# Editing a nanobody against an OmpA-like domain-containing protein

The target is an OmpA-like domain-containing protein: MPLLDKIAISISRYANTLRIEGHTDNVAINSPAFPSNWELSTARANSIVHYLIEKHGFKGAKLSVTGYAEYRPIADNASEAGRKLNRRVDIVMLSRKGAQGEALKFDGE

The starting nanobody, numbered sequentially along its chain: EVQLVESGGGLVQAGGSLRLSCVASGITVEDALMAWYRQPPGNERDWVATIVGDILVYADSVKGRFTVSRDNAKNTLYLQMNSLEPEDTATYYCWDYKNDIWGQGTLVTVSS

Co-folded model of the target and the binder:
């Protein structure tokens, strides 16, 4: 946690919106707390959000959470080394332009 | 003594890919807070991405195109760069937070 504190302090100096993206490896889970990797990945991201708000005073309005389950791997799930890399949280520092560009547009909107 | 040695830079056409390596000695990459930075010609050094543990932080400009990873057995940090654009032309550096040590840099040139 001490190194996460240093990242949080560095990030807090910017006005950017943050997207917190949770990921798992491809090993299936089904427990009362986590019926699937969708719940697990979202919970992993949620724990980072709570830490940022509670310990570092981040504003909730500047944070968003996404869980991707196992469907955005960065390494091969066939090996334990690859699965370890996939069990991660990605934090994306969104620009004001990027945050606005996420909205869907329809005819006449 | 802590040393970081970047490699893997070169000339690539727009839309192409490169993987940069940063071989570390004197520190354990698995336990370190490390980052990639880049310095475009004639400009200041810009932050690209940071890794610590299983947390990765990316600048918006590279999200979805660049991926940081590491190989602990080789004590090496990687930057996988896909969908390269001419604006990605820069000298890329890896950096270790604890010792405030930079590598020598590796040049990436993206031609249109």
């Amino acid at each position: 946690m001490p190194l996460l504190d240093k990242i949080a302090i560095s990030i807090s100096r910017y006005a950017n919106t943050l997207r917190i993206e949770g990921h798992t490896d491809n090993v299936a889970i089904n427990s009362p707390a986590f019926p699937s990797n969708w719940e697990l990945s979202t919970a992993r991201a949620n724990s980072i959000v709570h830490y940022l708000i509670e310990k570092h005073g981040f504003k909730g309005a500047k944070l968003s959470v996404t869980g991707y389950a196992e469907y955005r791997p960065i390494a091969d799930n066939a090996s334990e080394a690859g699965r370890k890399l996939n069990r991660r949280v990605d934090i994306v520092m969104l620009s004001r332009k990027g945050a606005q560009g996420e909205a869907l547009k329809f005819d006449g909107e | 003594e802590v040393q970081l040695v970047e490699s893997g830079g070169g000339l690539v056409q727009a839309g192409g890919s490169l993987r940069l390596s940063c071989v570390a000695s004197g520190i354990t990459v698995e336990d370190a807070l490390m980052a990639w930075y880049r310095q475009p010609p004639g400009n200041e050094r810009d932050w690209v991405a940071t890794i610590v543990g299983d947390i990765l932080v990316y600048a918006d400009s590279v999200k979805g195109r660049f991926t940081v990873s590491r190989d602990n057995a080789k004590n090496t940090l990687y930057l996988q760069m896909n969908s390269l654009e001419p604006e990605d032309t820069a000298t890329y550096y890896c950096w270790d937070y604890k010792n405030d040590i930079w590598g020598q840099g590796t040049l990436v040139t993206v031609s249109s």

All structures and binding outcomes here are computational predictions, and none comes from an experiment.

## Thr28→Asp + Val29→Ile + Val52→Glu + Val57→Ile

If these edits are made, the nanobody is predicted to bind the target far worse. In the starting binder, Thr28 and Val29 of CDR1 make no lasting contact. In CDR2, Val52 rests against target Leu3 and Ile7, and Val57 against target Ile91 and Met93.

The variant cannot be placed reliably on the target. A charged glutamate beside a hydrophobic helix face is a plausible culprit, but the edits are not tested separately.

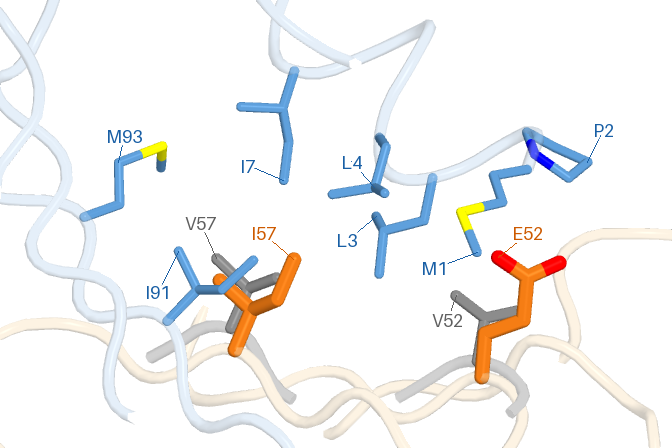
Val57→Ile and Val52→Glu, with old side chains in gray, new ones in orange, and target residues including Leu3, Ile7, Ile91 and Met93 in blue. Throughout, dashed lines are the polar contacts of just the one model drawn; the description keeps to bonds found in a majority of the models.

## Val52→Leu

For the Val52→Leu variant, the predicted strength of binding shrinks sharply. Leucine keeps the hydrophobic character that valine offers target Leu3 and Ile7, yet no dependable binding arrangement emerges. Its longer reach may fit poorly in the starting design, though there are no new contacts to confirm this.

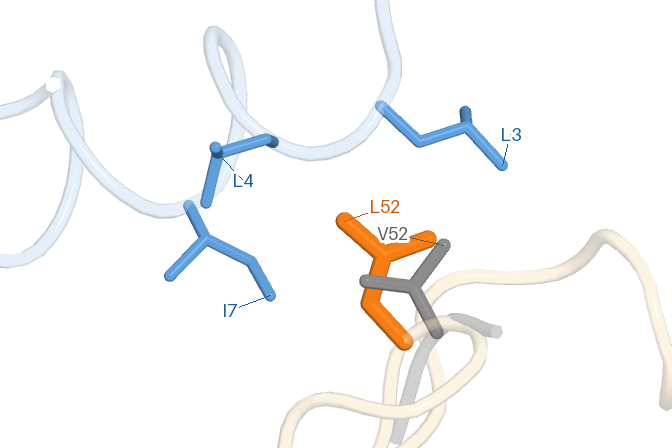
Val52→Leu beside target Leu3, Leu4 and Ile7.

## Leu56→Ile

Built from the starting design, the Leu56→Ile variant is predicted to be much the weaker binder. Binder Leu56, in CDR2, lies against target Arg88, while its backbone hydrogen-bonds to that of target Val89 and Ile91, as neighbouring strands do in a sheet. Isoleucine branches closer to the backbone but usually suits strands, so these contacts do not explain why the variant has no convincing placement.

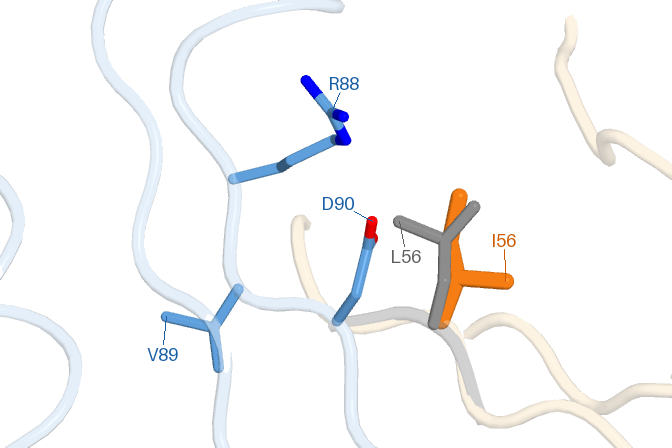
Leu56→Ile laid onto the earlier design's pose, with target Arg88, Val89 and Asp90.

## Leu56→Asp

If Leu56→Asp goes ahead, the starting design is expected to remain by far the better binder. The variant's position on the target is uncertain. Aspartate removes the hydrophobic surface that meets target Arg88 and brings a negative charge near target Asp90, either of which could unsettle the strand pairing.

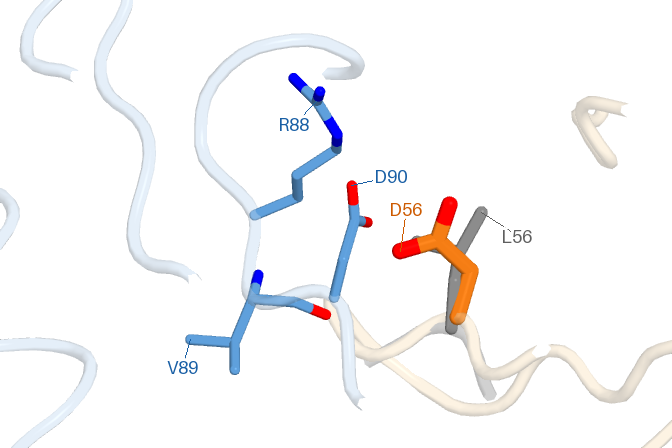
Leu56→Asp overlaid on the earlier design's pose, beside target Arg88, Val89 and Asp90.

## Gly53→Leu

For Gly53→Leu, computed binding to the target is much lower. Binder Gly53 has no persistent target contact, and the variant yields no trustworthy complex. Glycine can adopt backbone angles that other residues resist, so it may let CDR2 turn between the contacting residues on either side.

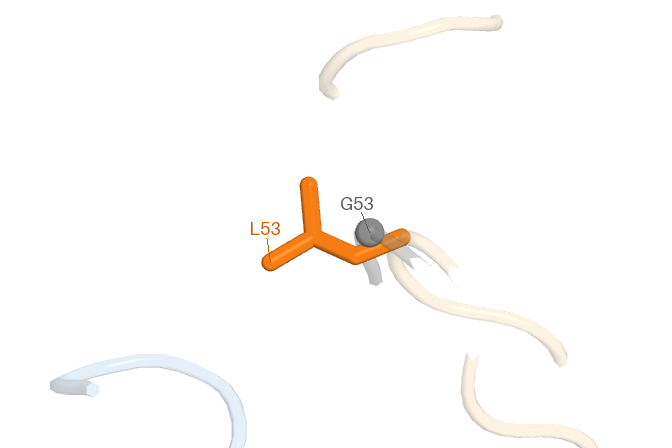
Gly53→Leu, with no target residue close enough to be drawn.

## Asp31→Trp

For the Asp31→Trp variant, the predicted affinity declines steeply. Binder Asp31, in CDR1, only grazes target Leu3. A large aromatic ring might seem a good partner for that leucine, but the variant finds no reliable position. So slight an original contact leaves the loss unexplained.

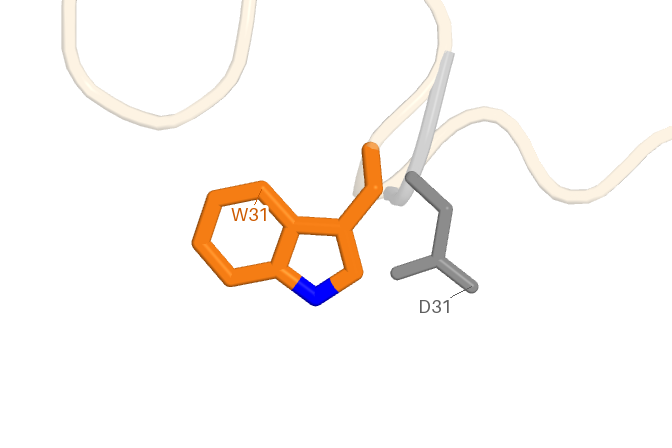
Asp31→Trp laid onto the earlier design's pose, with no target residue near enough to draw.

## Tyr97→Gln

If Tyr97→Gln is made, the nanobody is predicted to bind better. This CDR3 position lies against target Lys6 both before and after the edit, and binder Val57 gains a contact with target Ile7. The slimmer, more flexible glutamine may let the target helix settle against the binder. This variant becomes the best design so far.

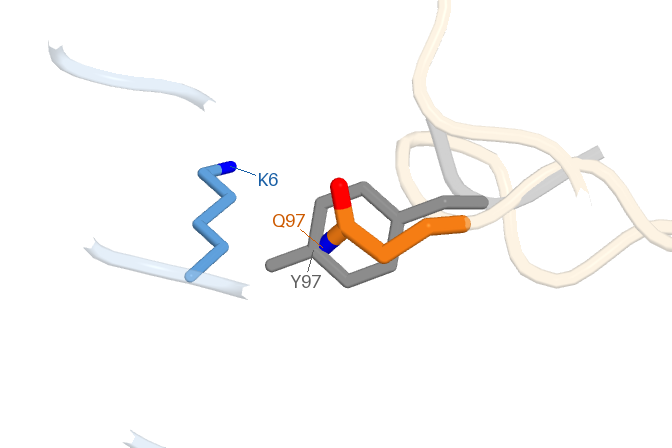
Tyr97→Gln beside target Lys6.

## Tyr58→Trp

For the Tyr58→Trp variant, the modelled strength of binding grows. Like tyrosine, tryptophan at this CDR2 position rests on target Asp90 and forms backbone hydrogen bonds with target Ile91 and Met93. The visible gain is elsewhere, as binder framework residue Lys63 now also meets target Asp90. The broader ring may steady this stretch of the interface, and the edit is carried forward.

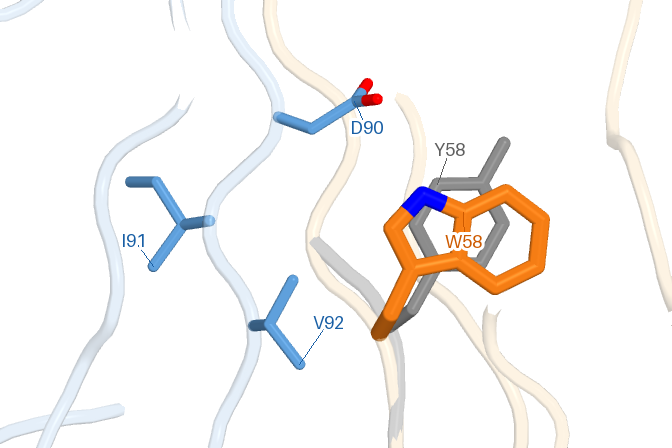
Tyr58→Trp beside target Asp90, Ile91 and Val92.

## Leu56→His

Built from the best design so far, the Leu56→His variant is predicted to be the stronger binder. Histidine keeps the backbone pairing with target Val89 and Ile91 and adds a hydrogen bond to target Asp90, although binder Asp60 loses its backbone bond to target Met93.

Unlike leucine, isoleucine or charged aspartate, histidine has a side chain that can donate a hydrogen bond to a carboxylate, which probably explains its advantage. The edit is kept.

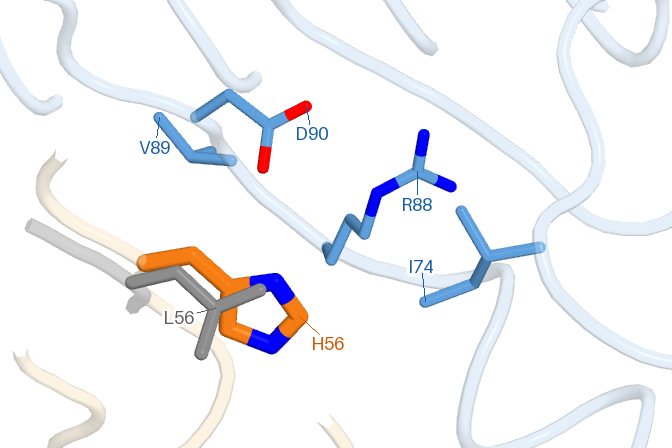
Leu56→His among target Ile74, Arg88, Val89 and Asp90.

## Asp31→Lys + Val52→Leu + Asp54→Asn + Asp100→Asn

If these edits go ahead, the best design so far is predicted to be outperformed. In CDR2, Asn54 retains the backbone bond to target Val89, adds hydrogen bonds to the backbone of target Lys84 and Arg87, and nestles against target Arg87 and Arg88. Its amide can donate hydrogen bonds, which aspartate's carboxylate cannot. Binder Leu52 reaches target Leu4 as well as Leu3 and Ile7.

Binder Lys31 only brushes target Leu3, and position 100 in CDR3 still has no lasting contact. Elsewhere, binder Leu33 gains target Leu3 and Ile7, and binder Arg70 gains target Leu85, while binder Ile55 and Val57 lose target Ile91 and Ile7, respectively.

All four edits are carried forward, and none can take the credit alone. Val52→Leu fares badly by itself in the starting design, so its effect appears to depend on the surrounding sequence.

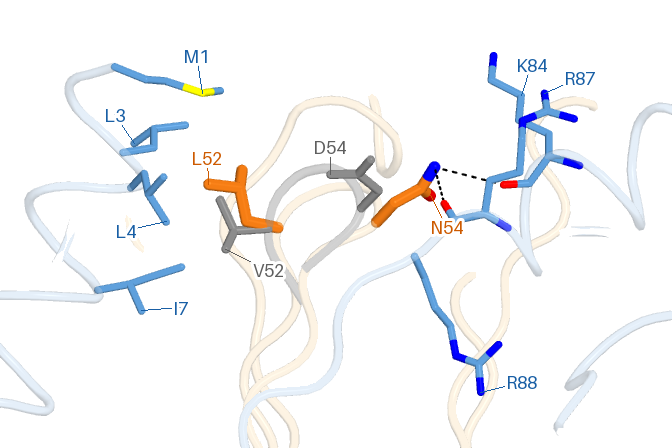
Asp54→Asn and Val52→Leu, with target residues including Leu3, Leu4, Ile7, Lys84, Arg87 and Arg88.

## Ala59→Leu

For Ala59→Leu, predicted binding is far lower. Either residue at this CDR2 position only skims target Met93. Binder Ile55 regains target Ile91, but binder Thr50 loses target Ile7, Leu52 loses target Leu4, and Asn54 loses its hydrogen bond to target Arg87. The extra bulk may shift CDR2 without adding a useful contact of its own, and alanine stays.

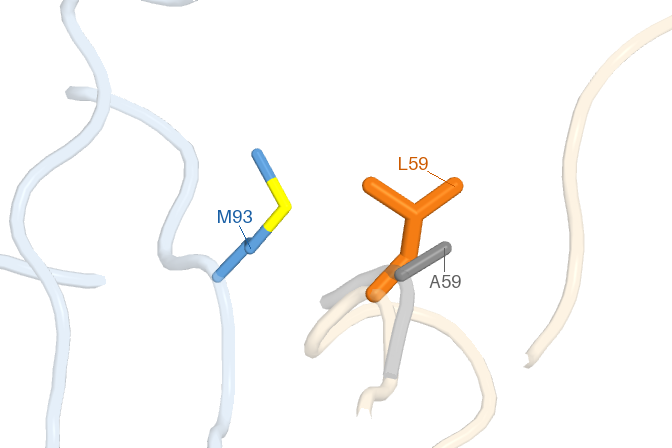
Ala59→Leu beside target Met93.

## Thr50→Val

For the Thr50→Val variant, the computed affinity holds about steady. The two side chains have similar shapes, and both lean on target Ile7 from CDR2. This suggests that threonine's hydroxyl matters little here. The best design so far keeps Thr50.

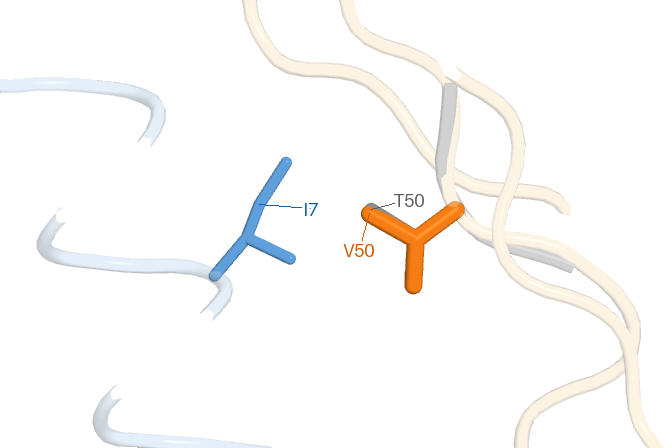
Thr50→Val beside target Ile7.

## Leu33→Ile

If Leu33→Ile is made, the nanobody is expected to bind about equally well. Isoleucine preserves this CDR1 position's contacts with target Leu3 and Ile7 and adds target Lys6. However, binder Thr50 loses target Ile7 and binder Gln97 loses target Lys6. The changes seem to cancel, and Leu33 is retained.

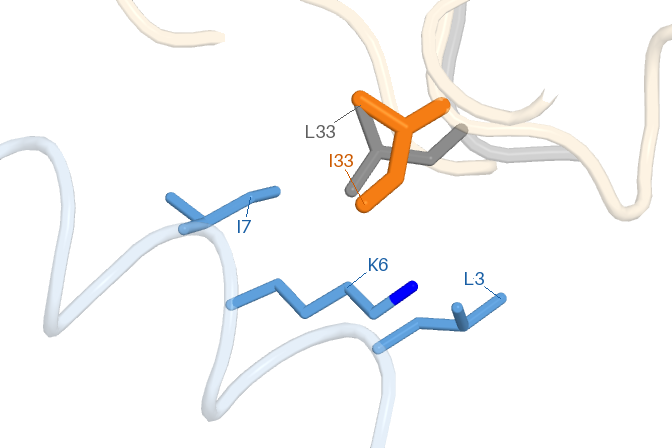
Leu33→Ile beside target Leu3, Lys6 and Ile7.

## Trp58→Tyr

For the Trp58→Tyr variant, the predicted strength of binding shrinks greatly. The restored tyrosine keeps the same contacts with target Asp90, Ile91 and Met93, but packing changes around the target helix. Binder Leu33 trades target Leu3 for Lys6, Thr50 loses target Ile7, and Leu52 loses target Leu4, while binder Ile55 gains target Ile7 and Ile91.

The swap favors tryptophan in both directions, perhaps because its larger ring helps orient the binder as a whole. Trp58 stays.

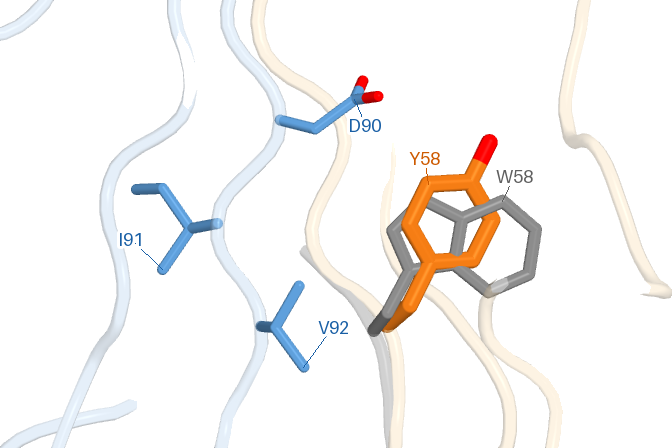
Trp58→Tyr beside target Asp90, Ile91 and Val92.

## Leu33→Ile + Thr50→Pro + Leu52→Met + Ala59→Pro

Built from the best design so far, this variant is predicted to be a much weaker binder. Binder Ile33 and Met52 both lose target Ile7, Pro50 touches target Leu3 as well as Ile7, and Pro59 scarcely reaches target Met93. Despite some new packing elsewhere, binder Glu30 loses its salt bridge to target Lys84, and His56 its hydrogen bond to target Asp90.

Proline restricts the backbone and lacks an amide hydrogen, so the prolines may distort CDR2, though their effect is not isolated. None of these edits is kept.

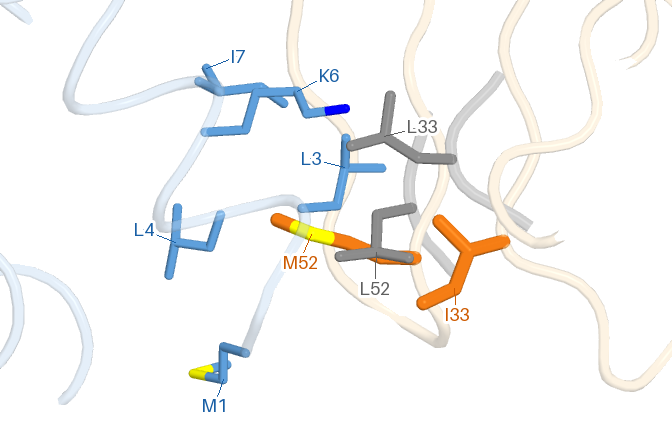
Leu52→Met and Leu33→Ile, with target Met1, Leu3, Leu4, Lys6 and Ile7.

## Lys31→Asp + Leu52→Glu + His56→Leu + Gln97→Ser

If these edits go ahead, the best design so far is expected to remain the better binder. Binder Glu52 gives up target Leu4 and Ile7, lying against target Pro2 and Leu3 and hydrogen-bonding to the latter's backbone. Binder Leu56 lacks histidine's bond to target Asp90, Ser97 hardly reaches target Lys6, and Asp31 has no lasting contact. Binder Leu33 and Thr50 also lose target Ile7. Poorer cover of the helix and lost hydrogen bonding probably both contribute, and the edits are dropped.

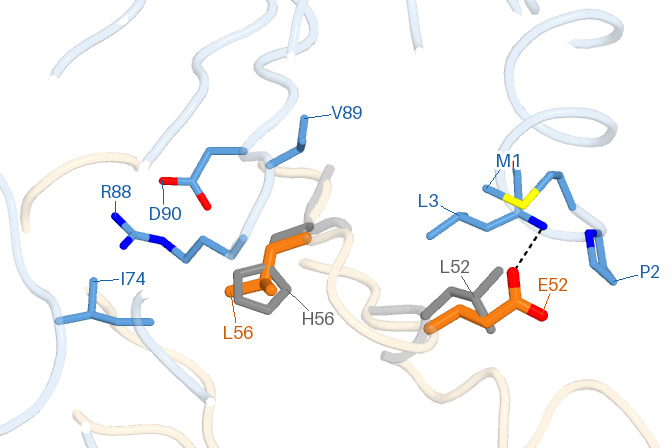
His56→Leu and Leu52→Glu, with target residues including Pro2, Leu3, Arg88 and Asp90.

## The best design and what the target wants

The overall best design carries Asp31→Lys + Val52→Leu + Asp54→Asn + Leu56→His + Tyr58→Trp + Tyr97→Gln + Asp100→Asn. It is predicted to bind far better than the start, through a confidently modelled interface.

Its sequence: EVQLVESGGGLVQAGGSLRLSCVASGITVEKALMAWYRQPPGNERDWVATILGNIHVWADSVKGRFTVSRDNAKNTLYLQMNSLEPEDTATYYCWDQKNNIWGQGTLVTVSS

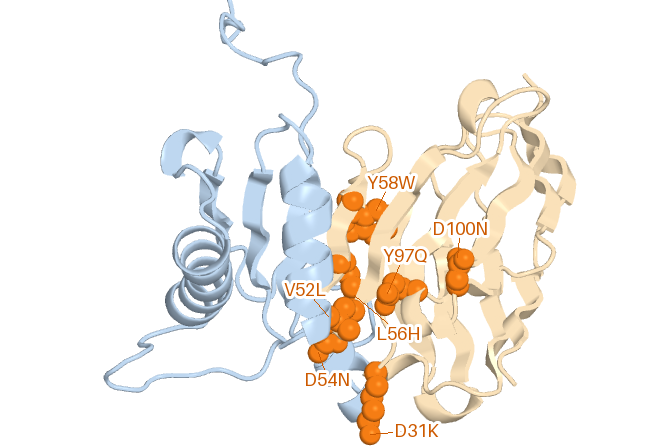
The whole final complex, with the target in pale blue, the binder in pale orange, and side chains that differ from the start as orange spheres.

The predictions favor a binder whose backbone at positions 54, 56, 58 and 60 pairs with the target strand from Val89 to Met93. Along it, they prefer a hydrogen-bond donor, histidine, at 56 to meet target Asp90, and the large ring of tryptophan at 58. Asparagine at 54 also looks useful, though it is never tested alone. Salt bridges from binder Glu30 to target Lys84, and from binder Lys63 to target Glu21 and Asp90, flank this core.

On the target helix, the predictions favor uncharged, mostly hydrophobic cover of Leu3, Leu4 and Ile7 by binder positions 33, 50 and 52. Conservative swaps are tolerated at 33 and 50, while the best size at 52 seems to depend on context. Beside target Lys6, glutamine at binder position 97 is preferred to tyrosine.

The predictions argue against leucine in place of the binder's small Gly53 or Ala59, isoleucine or aspartate at 56, and tryptophan at 31. Glutamate at 52 and prolines at 50 and 59 also look worth avoiding, though that evidence comes only from combined edits.